Q: A lone tryptophan sits on a strand at this site on the target, a type II toxin-antitoxin system RelE/ParE family toxin from unclassified Rickettsia.

The target sequence is: MVYKTKWEDKADADLSNISPDIALKIYNKVENYLTSMPQKLGKPLIGKYKGLYRYRYGDYRILYEIDLENNLLIINKIGHRSNIY

The 66-residue minibinder starts as: DRREARRRLEEFIREYDRLLREYRRADDGGRRAVEERARRAGFELNDDGNFRFSARRLLRYARALQ

Computed backbone of the complex, before any changes:
């Protein structure tokens, strides 16, 4: 089933600092693709980011968590691969 | 409707790109004028020399296309 999304304030701020064209592509990929199989499509993270997943989109990374009880995909952070972590 | 949302979204992206190009081409005196025009369009200059925009406004248009 498709997950509903919740975009954290940090993720919104991250999008606002990326060009609108790229921000839109990331938004659409999350809403139309990542929501279908977020556990399979992303990589679980360890260490500081334990409990989160990472999805790659070109040079960008989308960090998110999955709330299975509420069927929510929670988008925490978005950034270029060189400075996301 | 979806056609209007797409048109507004495309105009939003084009306006951003145009203003940023003008800003980067301008000399120091011209940059203030471009910055003021950008602010009227909803784009604030950030510390990195790019424009911030309202992500919620962009996403509202994008959601209309879902």
């Amino acid at each position: 089933m498709v997950y509903k999304t919740k975009w954290e304030d940090k993720a919104d701020a991250d999008l606002s600092n990326i060009s609108p064209d790229i921000a839109l592509k990331i938004y659409n990929k999350v809403e139309n693709y990542l929501t279908s199989m977020p556990q399979k499509l992303g990589k679980p993270l360890i260490g500081k980011y334990k409990g989160l997943y990472r999805y790659r989109y070109g040079d960008y990374r989308i960090l998110y968590e999955i709330d299975l009880e509420n069927n929510l995909l929670i988008i925490n952070k978005i950034g270029h691969r060189s400075n996301i972590y | 409707d979806r056609r209007e949302a797409r048109r507004r979204l495309e105009e939003f992206i084009r306006e951003y790109d145009r203003l940023l190009r003008e800003y980067r081409r301008a000399d120091d005196g011209g940059r203030r004028a471009v910055e003021e025009r950008a602010r009227r369009a909803g784009f604030e200059l950030n510390d990195d020399g790019n424009f911030r925009f309202s992500a919620r406004r962009l996403l509202r248009y994008a959601r209309a296309l879902q």

How is each mutant judged?

A: Structures and mutation effects alike are inferred from computer predictions, not measured. Each mutant is compared with the parent sequence, the best design so far. The starting binder has no reliable placement on the target.

Q: What happens to affinity when F12L/I13K/F53I alters the binder's first helix and a loop?

A: Predicted affinity falls, so the parent stays. Neither design docks convincingly, leaving no contacts to explain why.

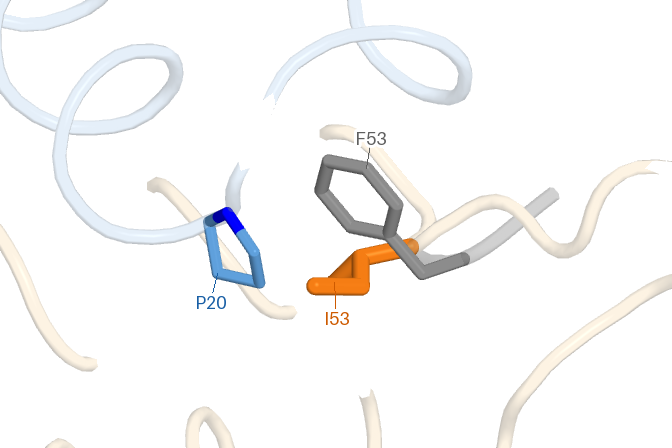
F53I near target P20, with the old binder laid onto the new pose, the old side chain gray, the new orange and target residues blue. Here and below, any dashes link polar atoms that lie close in one sampled model; the text goes by what most predictions agree on, which may be fewer bonds.

Q: Should Y16W, in the first helix, be avoided?

A: In this parent, yes: predicted binding drops. The placement remains uncertain, and so does the cause.

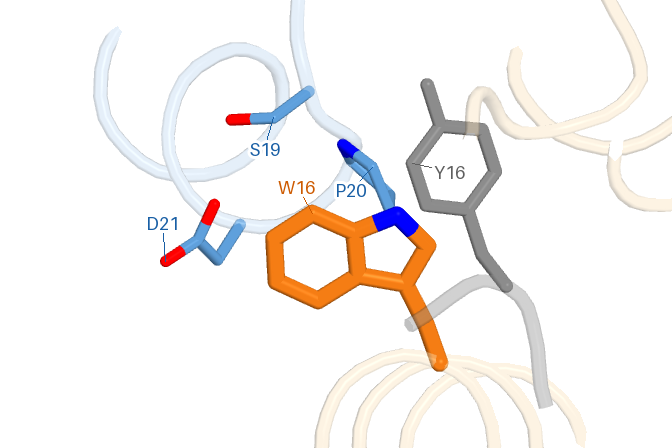
Y16W with target S19, P20 and D21.

Q: Would you expect S54D/L59M, in a loop and the third helix, to loosen the hold?

A: No, the modelled hold tightens greatly, and this becomes the parent sequence. The binder now docks, with M59 against target W7, L15 and Y27, while D54 makes no lasting contact. Flexible methionine plausibly fits that hydrophobic patch, though either mutation could contribute.

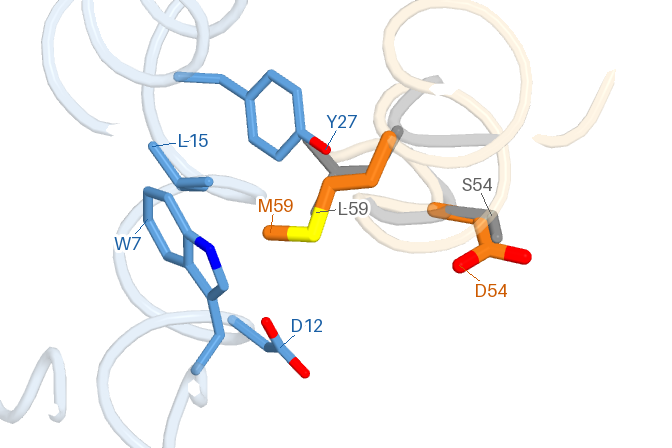
S54D/L59M with target W7, D12, L15 and Y27.

Q: Binder A55, in the third helix, rests on target L15 and S16. Does A55G strengthen, weaken or preserve binding?

A: It weakens it sharply, by this estimate, and the defined pose is lost. Glycine removes a packing methyl group and may also destabilize the helix.

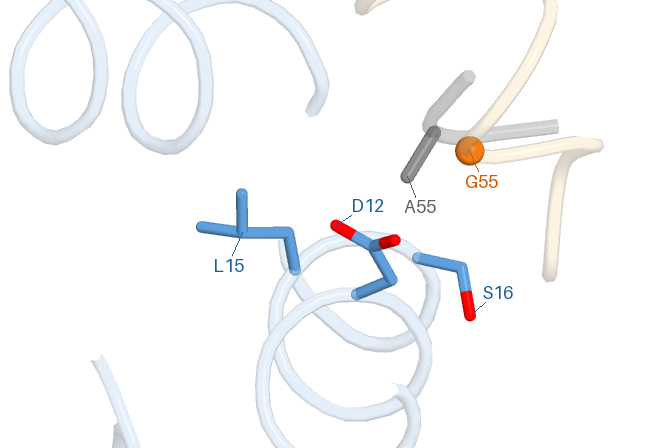
A55G with target D12, L15 and S16.

Q: In the binder's first helix, I13 meets target D21, and Y16 meets target S19 and P20. Does I13E/Y16I make it stick better?

A: No, predicted binding is far worse, with no dependable placement. Glutamate may repel target D21, and isoleucine lacks an aromatic face to lay against proline.

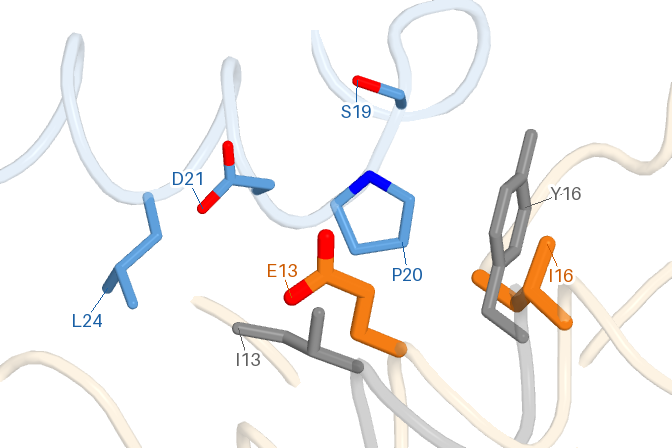
I13E/Y16I with target S19, P20, D21 and L24.

Q: Y16W/R39A/L45P changes that same tyrosine, plus second-helix and first-strand residues without stable target contacts. Does affinity go up or down?

A: Up, in the prediction, and all three carry forward. W16 lies against target S19 and P20. Its broader ring may help in an already docked binder, but Y16W alone hurts the starting design, so its companions may matter.

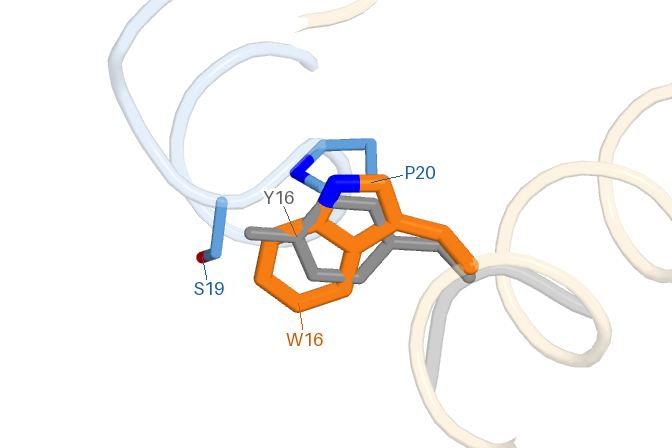
Y16W with target S19 and P20.

Q: Binder R52, on the second strand, leans on target S16, while third-helix R56 grazes target D12. What happens with R52S/R56L?

A: Predicted affinity holds steady, and the parent stays. S52 brushes target S16 and N17, and L56 still grazes D12, suggesting that neither arginine is essential.

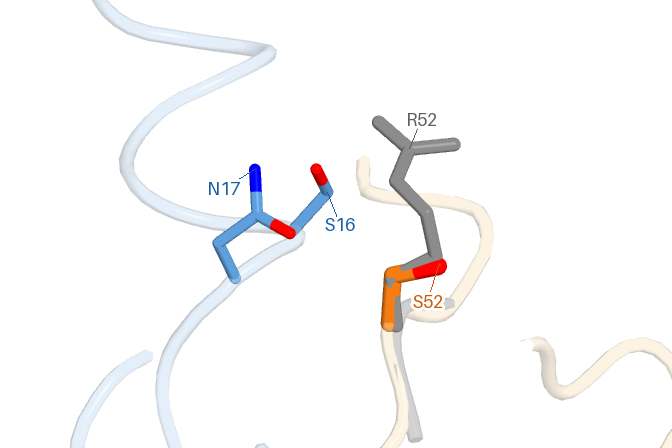
R52S with target S16 and N17.

Q: Binder F12, in the first helix, sits against target P20. Should F12L alone be avoided?

A: No, it boosts predicted binding and joins the parent sequence. L12 still meets P20, as binder L58 now does. The backbones of binder F53 and A55 gain hydrogen bonds to target S16, though A55 leaves target D12. The smaller side chain may let this parent settle closer, a benefit not evident in the earlier triple mutant.

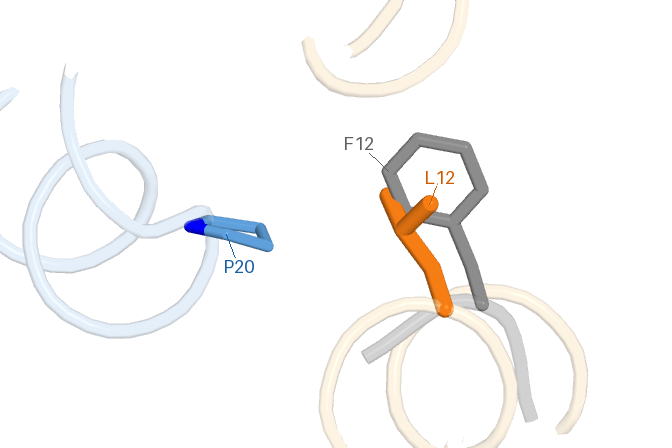
F12L with target P20.

Q: Binder R8, in the first helix, has no lasting target contact. Would R8K loosen the hold?

A: No, the computed hold is about the same. Lysine keeps the charge and also stays off the target. R8 remains.

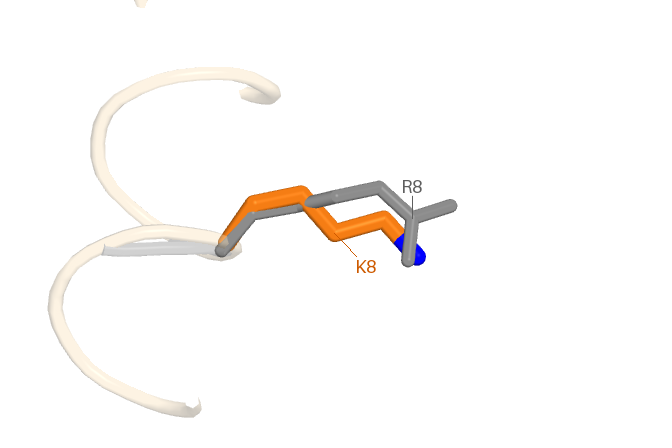
R8K, with no target residue close enough to draw.

Q: Binder L9 touches target L24, and binder L58 touches target P20, A23 and L24. The binder's loop residue F53 covers target L15, S16, P20 and A23, with backbone hydrogen bonds to S16. What is your estimate for L9I/F53N/L58F?

A: Binding weakens greatly, by this estimate, and no clear pose survives. Polar asparagine probably cannot replace the ring's packing, though the reshaped helix residues at 9 and 58 may also fit poorly.

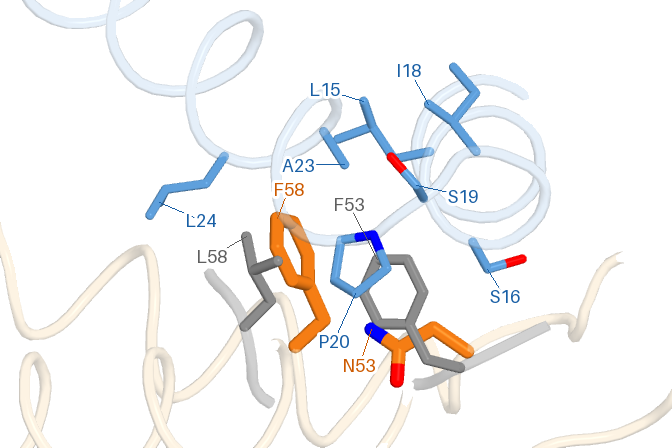
F53N/L58F with target L15, S16, P20, A23 and L24.

Q: Binder M59 now contacts target W7, D12 and Y27, while A64, on the same helix, has no steady partner. Does M59L/A64V stick better?

A: No, predicted binding worsens. L59 keeps only Y27, and V64 stays off the target. Binder R63 loses its hydrogen bond to Y27, although binder Q66 gains contacts with target Y27, N28 and E31. Branched leucine seems to lack methionine's reach.

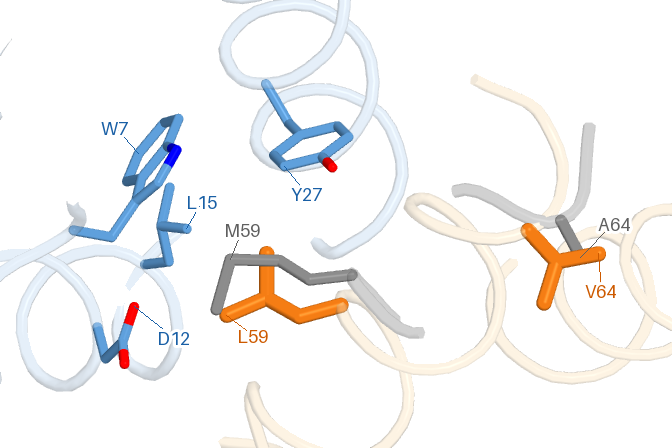
M59L/A64V with target W7, D12, L15 and Y27.

Q: W16Y/D48R/M59L changes that methionine, the tryptophan over target S19 and P20, and a loop aspartate with no regular contact. Is affinity pushed up or down?

A: Down, as modelled. Y16 retains both partners and R48 skims target N17, but L59 again holds only target Y27. Binder F53 leaves target A23, and binder R63 trades its hydrogen bond to Y27 for packing there, joined by binder Q66. M59L is the recurring suspect, though never isolated.

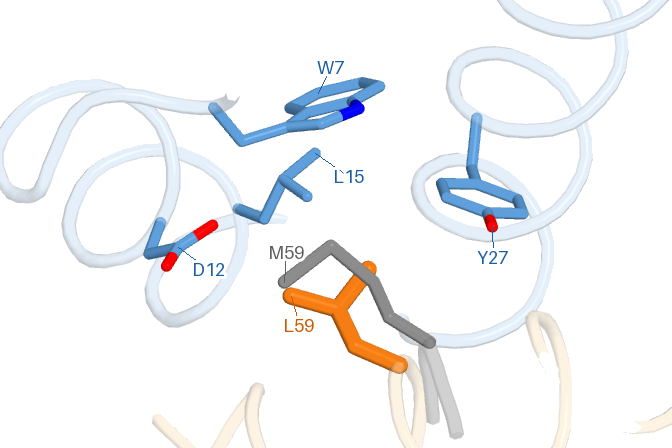
M59L with target W7, D12, L15 and Y27.

Q: On the binder's strands, N46 grazes target N17 and R52 meets target S16. Its terminal Q66 skims target Y27, N28, E31 and N32. What happens with N46R/R52N/Q66L?

A: Predicted affinity falls, even though R46 hydrogen-bonds to target N17 and L66 rests on target E31. N52 only brushes S16 and N17, and binder R63 loses its bond to Y27. Those losses may outweigh the gains.

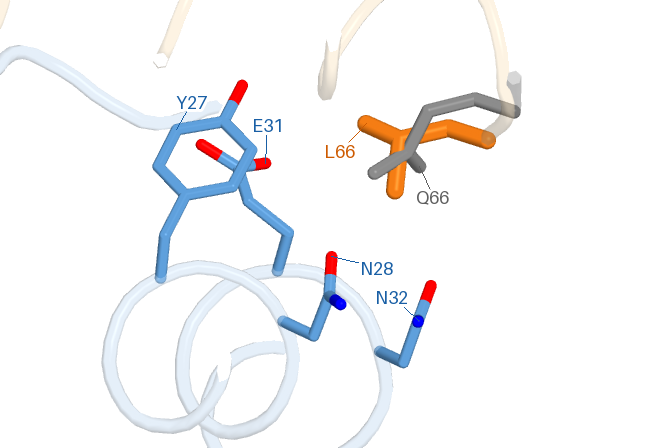
Q66L with target Y27, N28, E31 and N32.

Q: Should N46Y/M59F be avoided? It replaces the asparagine near target N17 and the methionine on target W7, D12 and Y27.

A: Yes, predicted binding drops steeply. Yet Y46 hydrogen-bonds to N17, F59 keeps methionine's partners and adds target L15, and binder L58 reaches Y27. A rigid ring might displace binder R63, whose bond to Y27 disappears, but the contacts don't explain so large a drop.

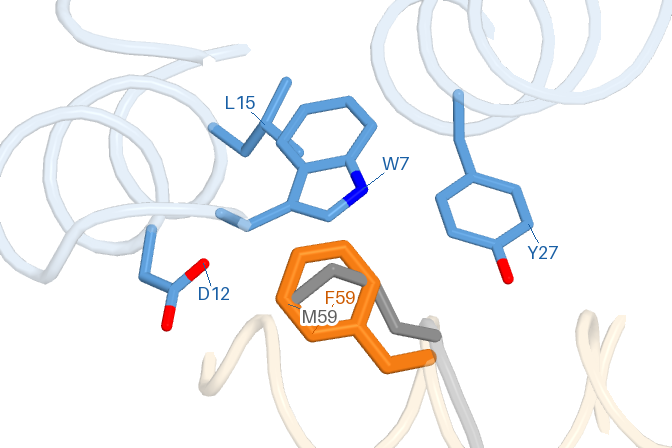
M59F with target W7, D12, L15 and Y27.

Q: The binder's first residue makes no persistent target contact. Would you expect D1S to loosen the hold?

A: No, the predicted hold is essentially unchanged. Serine is equally uninvolved, and D1 stays.

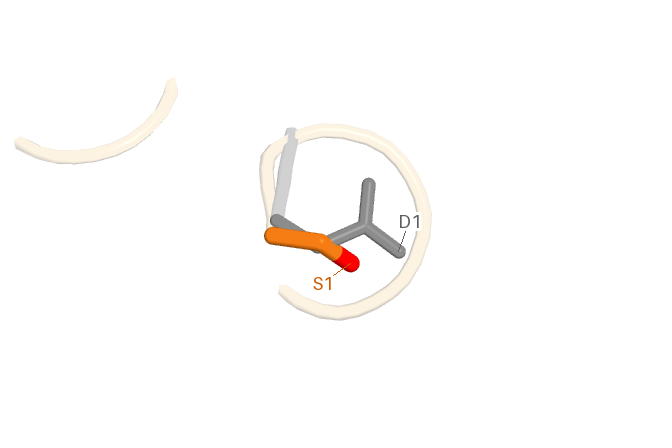
D1S, with no target residue near enough to show.

Q: Binder L20, in the first helix, also lacks a steady partner. Does L20Q strengthen, weaken or preserve binding?

A: It preserves it, by this estimate, probably because glutamine doesn't engage the target either. The parent keeps L20.

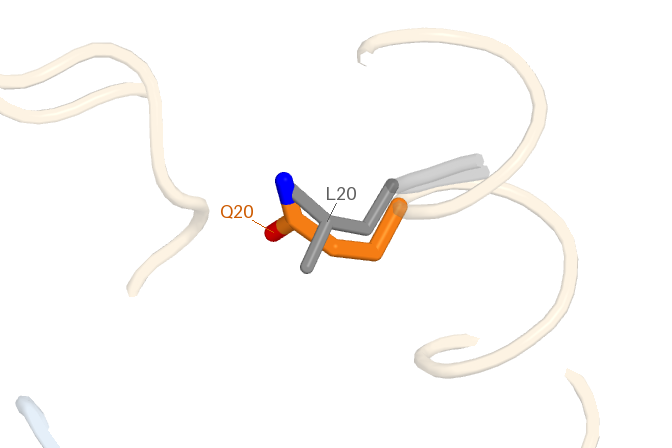
L20Q, with no target residue within drawing range.

Q: Binder I13 touches target P20 and D21, binder L58 touches target P20, A23 and L24, and binder R63 hydrogen-bonds to target Y27. Does I13K/L58Y/R63L stick better?

A: No, predicted binding is much worse, and docking becomes uncertain. A charge at 13, a bulky ring at 58 or the missing hydrogen-bond donor at 63 could each be responsible.

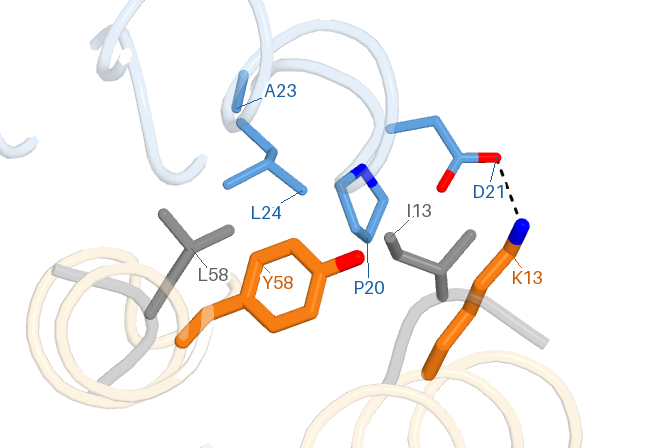
I13K/L58Y with target P20, D21, A23 and L24.

Q: Binder D48 sits in a loop without steady target contact. Does D48E push affinity up or down?

A: Neither direction, the prediction suggests. E48 keeps the charge and only just reaches target N83, apparently too little to matter. It isn't kept.

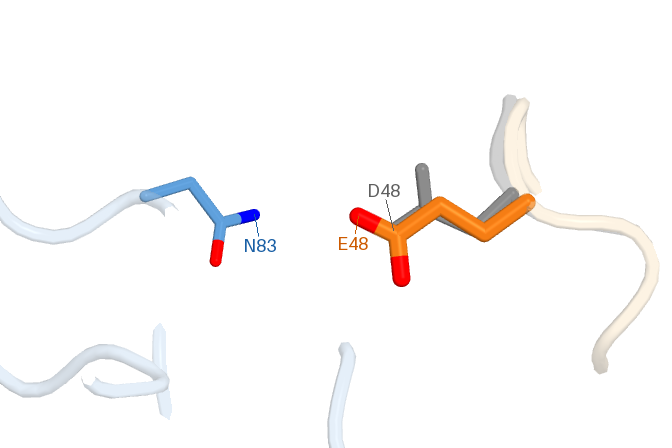
D48E with target N83.

Q: Which design is best overall?

A: The one carrying F12L/Y16W/R39A/L45P/S54D/L59M, predicted to bind far better than the start, with a confidently modelled interface.

Its sequence is: DRREARRRLEELIREWDRLLREYRRADDGGRRAVEERAARAGFEPNDDGNFRFDARRLMRYARALQ

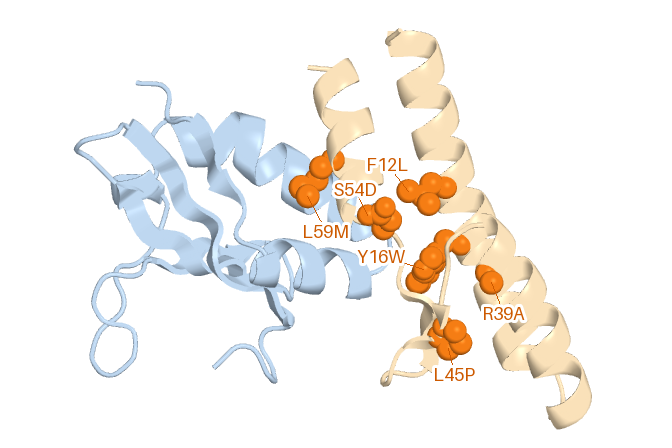
The whole final complex, target pale blue and binder pale orange, with side chains that differ from the start as orange spheres.

Q: What does this target want from a binder?

A: The predictions favor hydrophobic side chains of suitable size around target P20. The binder supplies leucine rather than phenylalanine at 12, aliphatic I13 and L58, and aromatic W16 and F53, with L9 on nearby target L24. Binder A55 adds a methyl group and, like F53, backbone hydrogen bonding to target S16.

At target W7 and Y27, they favor flexible methionine at binder position 59, with small A62 against Y27 and R63 hydrogen-bonded to it. Several poorer mutants lose that bond, despite gaining contacts elsewhere.

They argue most directly against glycine at 55. Leucine or phenylalanine at 59, charges at 13, rings at 58 and losing the ring at 16 or 53 also look unfavorable, though that evidence comes from combined mutations.